Client: The target is a DUF952 domain-containing protein, possibly just one domain of it, and the binder is a nanobody.

Target sequence: MSASEIYKIINKDEWAAAEAAGVFKGASIDLTDGYIHFSTPAQAPETAALHFTGQEGLLLVSVSTDALGDALKWEASRGGDLFPHLYAPLEMSHVTRVDDLPVGTDGKHLFPAHVAAVGESS

Starting nanobody: QVQLVESGGGLVQAGGSLRLSCAASRSVSGIGSMGWYRQAPGKQRELVADIYANGNTYYADSVKGRFTIARDNAKNTAYLQMNSLKPEDTAVYYCNAVTSLSYVIQLWGQGTQVTVSS

Predicted starting complex, target first:
Amino acid sequence: MSASEIYKIINKDEWAAAEAAGVFKGASIDLTDGYIHFSTPAQAPETAALHFTGQEGLLLVSVSTDALGDALKWEASRGGDLFPHLYAPLEMSHVTRVDDLPVGTDGKHLFPAHVAAVGESS
Amino acid sequence: QVQLVESGGGLVQAGGSLRLSCAASRSVSGIGSMGWYRQAPGKQRELVADIYANGNTYYADSVKGRFTIARDNAKNTAYLQMNSLKPEDTAVYYCNAVTSLSYVIQLWGQGTQVTVSS
């Protein structure tokens, strides 16, 4: 099971450093685990709620799964759901878009409409 | 301040080998990855090889099978063995290290020239 587009939630300053380097090697958890954790459109709002609630200065980085090849693996994680894990650094050329991920008045992040729409199809 | 000290570059004929090394100037806990970028004149810098603390490795397609990266975590040192060198490998090679602490910091070497003659 896979999605055609996957997302990374990241602090603006950390992303700026990756852009300057030309490659994103991962956030702290990714560096610890040795691969980059991503979220599907359906998973991204929960990831934000679990790990980023109330945090300002975040970006939503979009990546096409077609660009990533065999380095992208779909692995079971907590709860048994498959999560996209990238066993390579992320090249800037594979990033399709970067959006601000602002905090709304209720402390929850405001996702671009296309990501929120996927999460509502039940 | 922590610096990365690079060595091992130089001039070599095509088909030859070089071994680059990169060491942190002092002990630093929490280095999550170490690796090399390279930049040829008029080209953008590209990641060549990377190795995470857990031993996972990455290689650019252009160097797979010819380059091997290793690290000695106790010494905070990485090594890049470059075999079967080609003129297109000519570039300045920059060591990079990234911390895995709660604040991710990138460390850069000064760069070392590798020149592969025909």

Where is the site?

Consultant: It spans helices and loops, mainly target residues Glu14 to Ile36 and Tyr87 to Glu91. Numbering is sequential along each chain, with no antibody scheme. All structures and binding effects here are computed from modelled interfaces, not measured.

Client: The first round pairs G35L/V104S. The binder's Gly35 has no steady contact, while its Val104 rests against target Glu14, Ala27, Ser28 and Leu31. What is your verdict?

Consultant: Unfavourable; predicted binding goes down. No reliable pose emerges, so neither mutation can be singled out. The starting design remains the incumbent, the best so far.

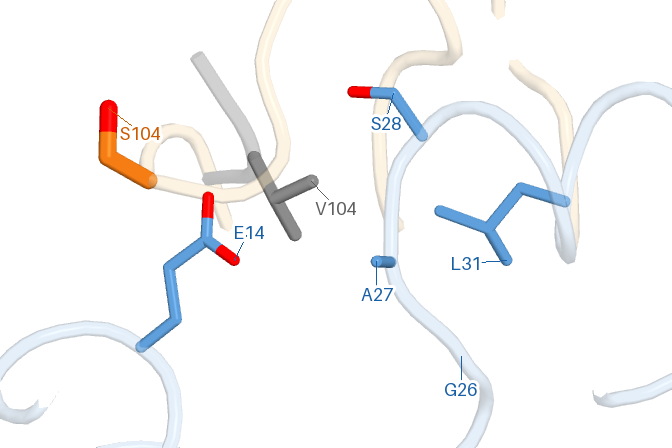
V104S laid onto the earlier pose, with the old side chain gray, the new one orange, and target Glu14, Ala27, Ser28 and Leu31 blue. The close-ups each come from a single predicted structure, whose polar contacts are dashed; the text counts only contacts that most of the models share.

Client: Asp50 in CDR2 forms a salt bridge with target Lys25. Is D50N a neutral change?

Consultant: No, it's predicted to be beneficial, and it carries forward. Asn50 hydrogen-bonds to that lysine and still lies against it. A neutral amide may be cheaper to bury here than a charge.

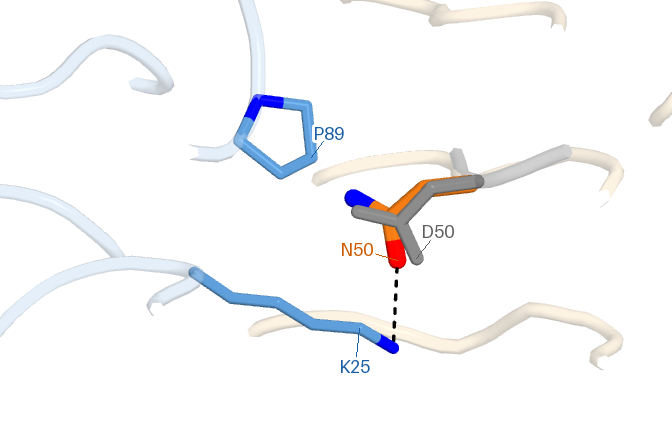
D50N with target Lys25 and Pro89.

Client: Ser100 in CDR3 touches target Leu31. Would S100Y hold the target more firmly?

Consultant: No, less firmly, by prediction. Tyr100 reaches target Ser28 as well as Leu31, but binder Leu101 loses its backbone hydrogen bond to Ser28. The bulky ring probably displaces the loop.

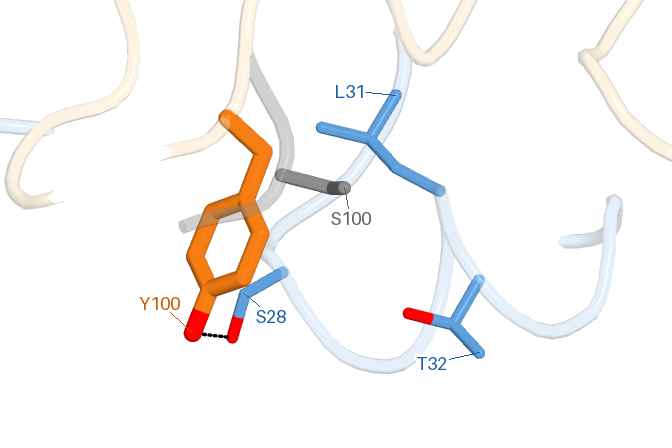
S100Y with target Ser28, Leu31 and Thr32.

Client: Tyr52 in CDR2 hydrogen-bonds to the backbone of target Lys25 and packs against Lys25, Leu31 and Gly34. How is binding affected by Y52K?

Consultant: It isn't, really, in the prediction, so the incumbent stays. The pose changes, though, with Lys52 meeting target Tyr35, Glu75 and His85, so this doesn't show that lysine can do the tyrosine's job.

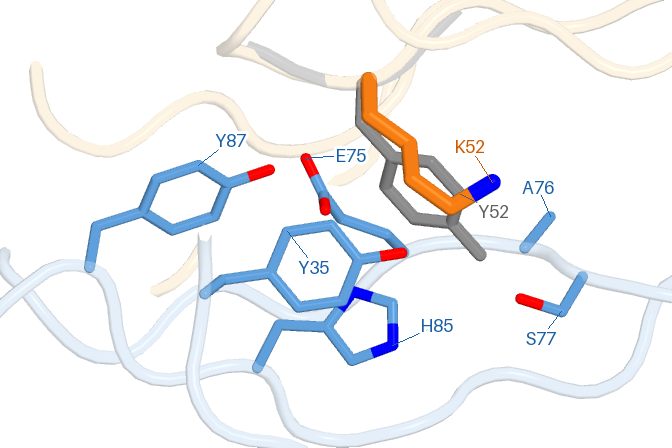
Y52K, with the old binder laid onto the new pose, near target Tyr35, Glu75 and His85.

Client: Ser33 in CDR1 only grazes target Lys25 and Leu31. Would S33M make a stronger or weaker candidate?

Consultant: Far weaker, the prediction suggests, with no dependable pose. There may be too little room for methionine's long side chain.

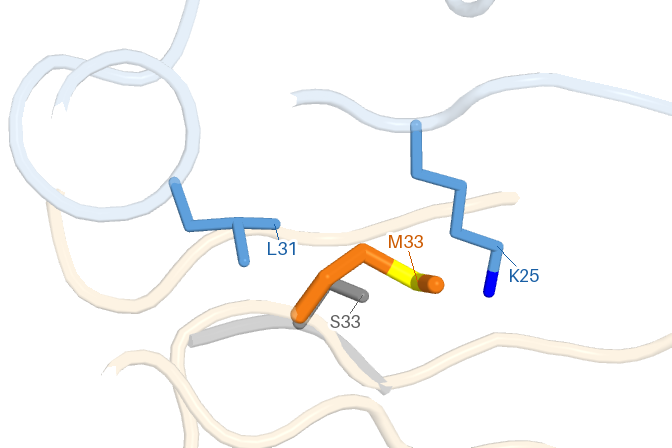
S33M laid onto the earlier pose, with target Lys25 and Leu31.

Client: Does S33A, at the same lightly touching serine, strengthen or weaken the complex?

Consultant: It strengthens the modelled complex and joins the incumbent. Ala33 packs against target Lys25, and binder Asn96 gains a backbone hydrogen bond to that lysine, although some framework contacts go, including Arg45's bond to target Ala20. A small nonpolar group seems to suit the tight space beside the lysine's hydrocarbon stem.

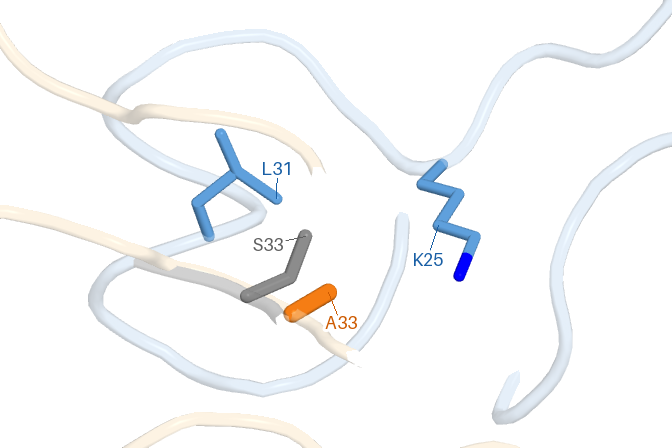
S33A with target Lys25 and Leu31.

Client: Tyr58 in CDR2 now lies against target Ala71, Tyr87 and Ala88, while Asn96 in CDR3 hydrogen-bonds to target Lys25. What verdict would you give Y58W/N96D?

Consultant: Favourable; predicted binding goes up, and both are kept. Trp58 covers target Ala88 and Pro89, and Asp96 forms a salt bridge with Lys25. Binder Arg45 bonds to the backbone of target Ala20 and Ala21, while binder Ala33 and Gln106 lose contacts. A broad ring on a nonpolar patch and a charge pair are both plausible gains, but their shares can't be separated.

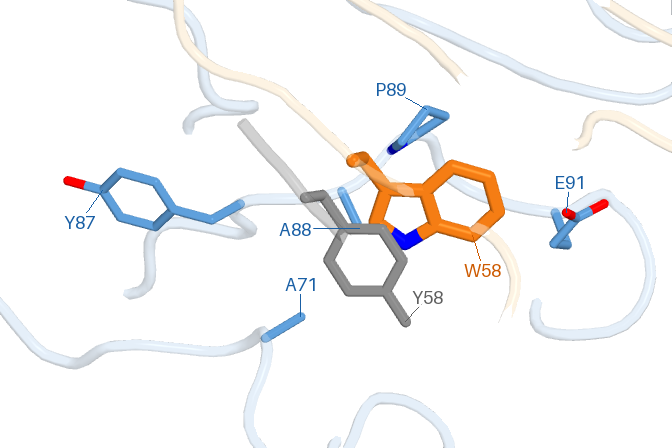
Y58W with target Ala71, Tyr87, Ala88 and Pro89.

Client: Leu101 in CDR3 hydrogen-bonds through its backbone to target Ser28. Is L101G neutral?

Consultant: Yes, it's predicted to be, and leucine stays. Gly101 only brushes that serine, so neither the side chain nor the bond appears essential.

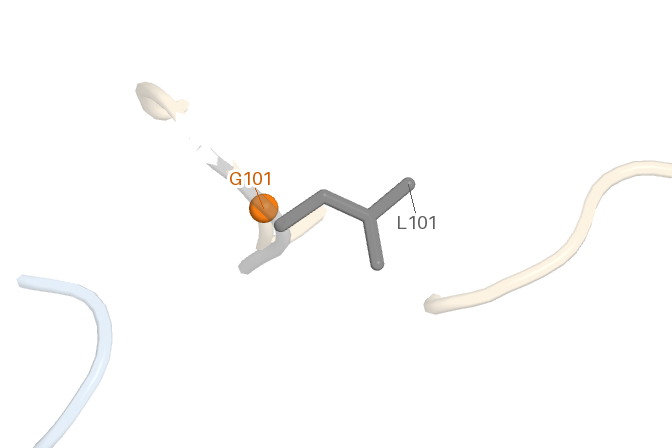
L101G, with no target residue close enough to draw.

Client: Tyr52 still bonds to the backbone of target Lys25 and contacts Leu31 and Gly34. Would Y52G grip more firmly?

Consultant: No, far less firmly, according to the prediction. Gly52 makes no lasting contact, and binder Asn54 loses its hydrogen bond to target Asp33. In this pose the tyrosine probably both fills space and steadies CDR2.

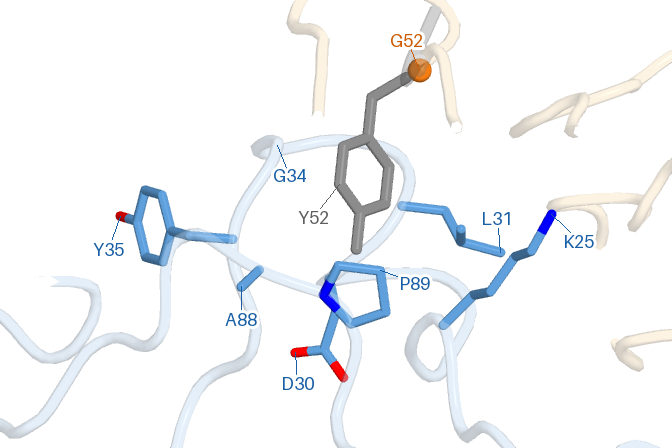
Y52G with target Lys25, Leu31 and Gly34.

Client: In CDR3, Val98 touches target Leu31 and Tyr103 has no steady partner. What does V98I/Y103N do to binding?

Consultant: Little, as modelled, so neither is kept. Ile98 adds contact with target Lys25, Asn103 remains unengaged, and binder Arg45 loses its bond to target Ala21. Small gains and losses may cancel.

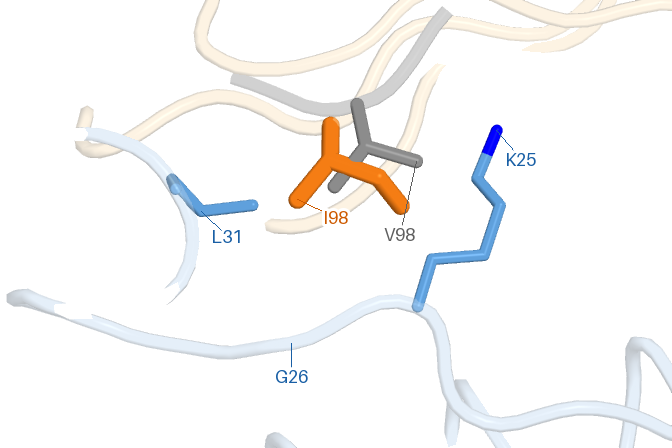
V98I with target Lys25, Gly26 and Leu31.

Client: Back to Ser100, against target Leu31. Is S100N a stronger or weaker candidate?

Consultant: Neither; it's predicted to be equivalent, and serine stays. Asn100 fits beside Leu31 and hydrogen-bonds to target Ser28 and Thr32. Those bonds may merely replace ones to water.

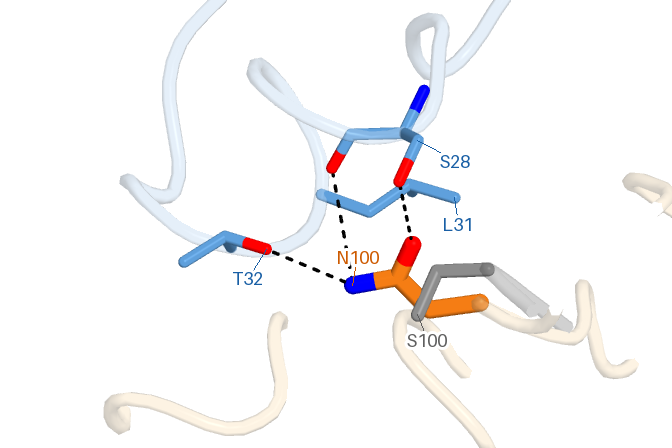
S100N with target Ser28, Leu31 and Thr32.

Client: In CDR3, Thr99 skims target Leu31, and Val104 now packs only against target Glu14. Does T99N/V104E strengthen or weaken the complex?

Consultant: It does neither in the model, so the incumbent stands. Asn99 stays marginal and Glu104 has no steady contact, suggesting that the valine's remaining contact matters little.

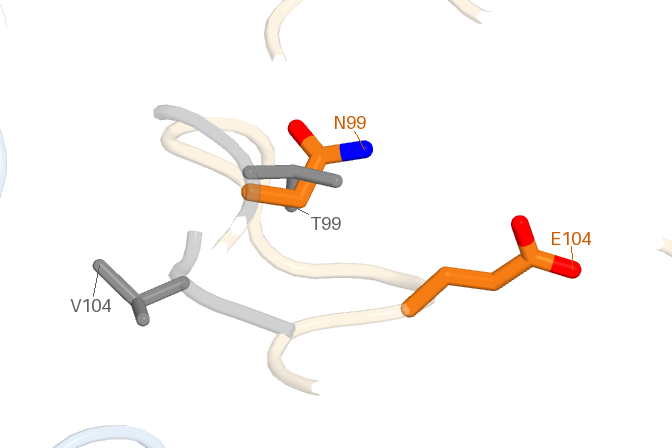
T99N/V104E, with the old binder laid onto the new pose and no target residue close enough to draw.

Client: Binder Asn50 hydrogen-bonds to target Lys25 and touches Pro89, while binder Asp96 makes the salt bridge to Lys25. Your verdict on N50H/D96I?

Consultant: Strongly unfavourable; predicted binding drops and no convincing pose forms. Replacing both polar partners may leave the lysine's charge unsatisfied, though the blame can't be divided.

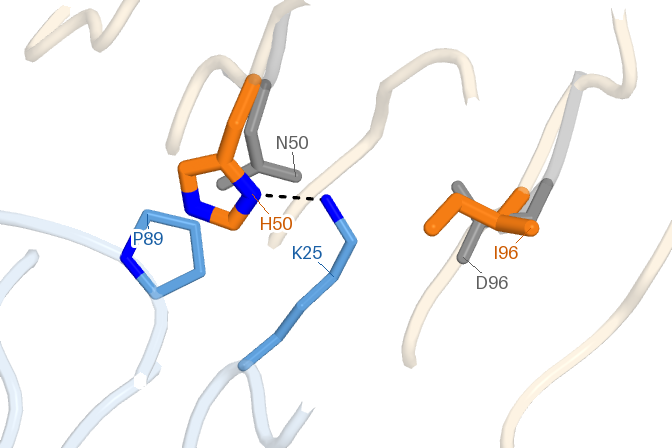
N50H/D96I with target Lys25 and Pro89.

Client: Asn54 in CDR2 hydrogen-bonds to the backbone of target Asp33. Is N54D neutral?

Consultant: No, it's predicted to be highly detrimental. Asp54 hardly reaches target Asp33 and Gly34. Aspartate can't donate a hydrogen bond as the amide can, and it is probably repelled by the target's acid.

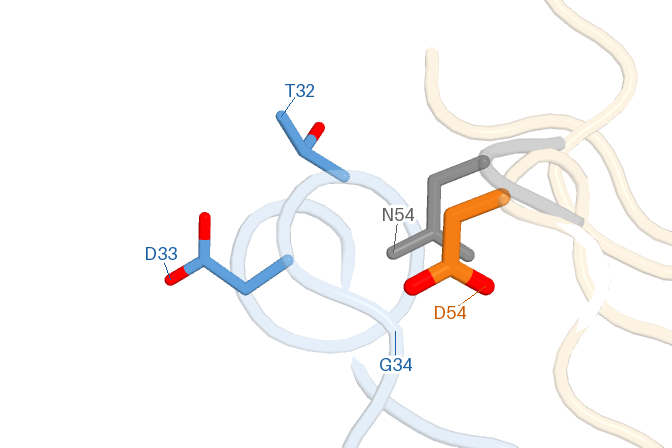
N54D with target Thr32, Asp33 and Gly34.

Client: Take Asn50 and Asp96 again, both bonded to target Lys25. Would N50Y/D96I hold on more firmly?

Consultant: No, much less firmly in the prediction, again without a reliable pose. Both double mutants share Ile96, so the lost salt bridge could explain both, but a ring at position 50 could also crowd the lysine.

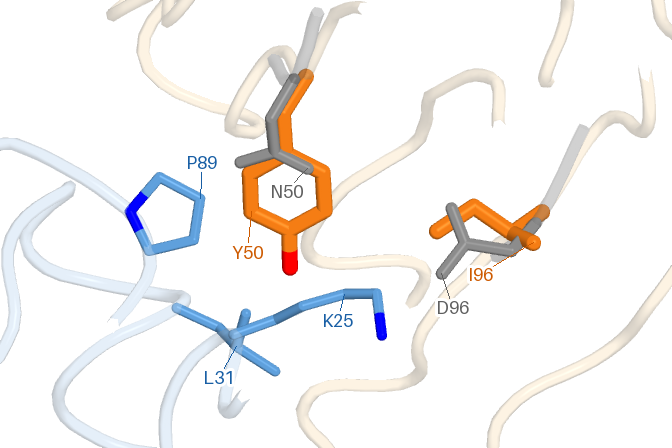
N50Y/D96I with target Lys25, Leu31 and Pro89.

Client: Met34 in CDR1 only just reaches target Lys25. How does M34Q affect binding?

Consultant: Hardly at all, by prediction, and it isn't kept. Gln34 is just as marginal, probably because this side chain usually points into the nanobody's core.

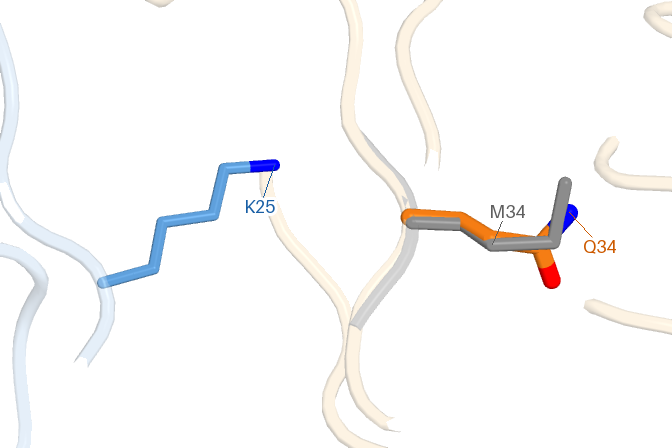
M34Q with target Lys25.

Client: Which design is best overall?

Consultant: The one carrying S33A/D50N/Y58W/N96D. It is predicted to bind far better than the start, with a confidently modelled interface.

Final nanobody: QVQLVESGGGLVQAGGSLRLSCAASRSVSGIGAMGWYRQAPGKQRELVANIYANGNTWYADSVKGRFTIARDNAKNTAYLQMNSLKPEDTAVYYCDAVTSLSYVIQLWGQGTQVTVSS

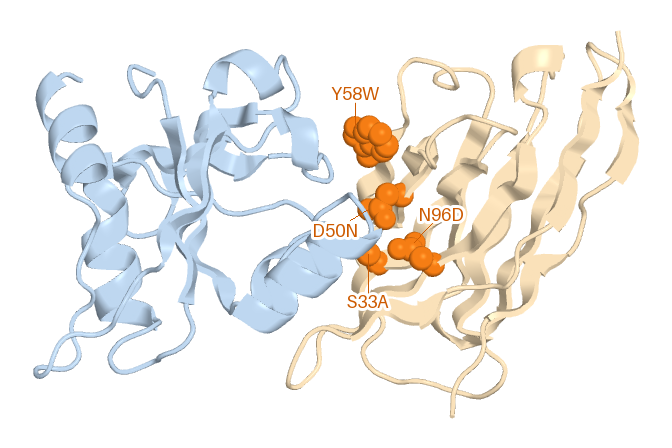
The whole final complex, with the target pale blue, the binder pale orange and the changed side chains as orange spheres.

Client: So what does this target want from a binder?

Consultant: The predictions favor surrounding target Lys25 with a neutral amide at binder position 50, a small nonpolar residue at 33, and tyrosine at 52 to bond with its backbone. They also favor, as a pair, aspartate at 96 for the lysine's charge and tryptophan at 58 over target Ala88 and Pro89. Position 54 seems to need an uncharged hydrogen-bond donor facing target Asp33. Framework Tyr37, Arg45, Leu47 and Trp108 contact the target's Ala20 to Val23 stretch, though no round tests them.

They disfavor bulk at binder positions 33 and 100, glycine at 52, an acid at 54, and replacing both of the lysine's polar partners. Much of CDR3 from 98 to 104 looks tolerant, but extra contacts there bring no predicted gain.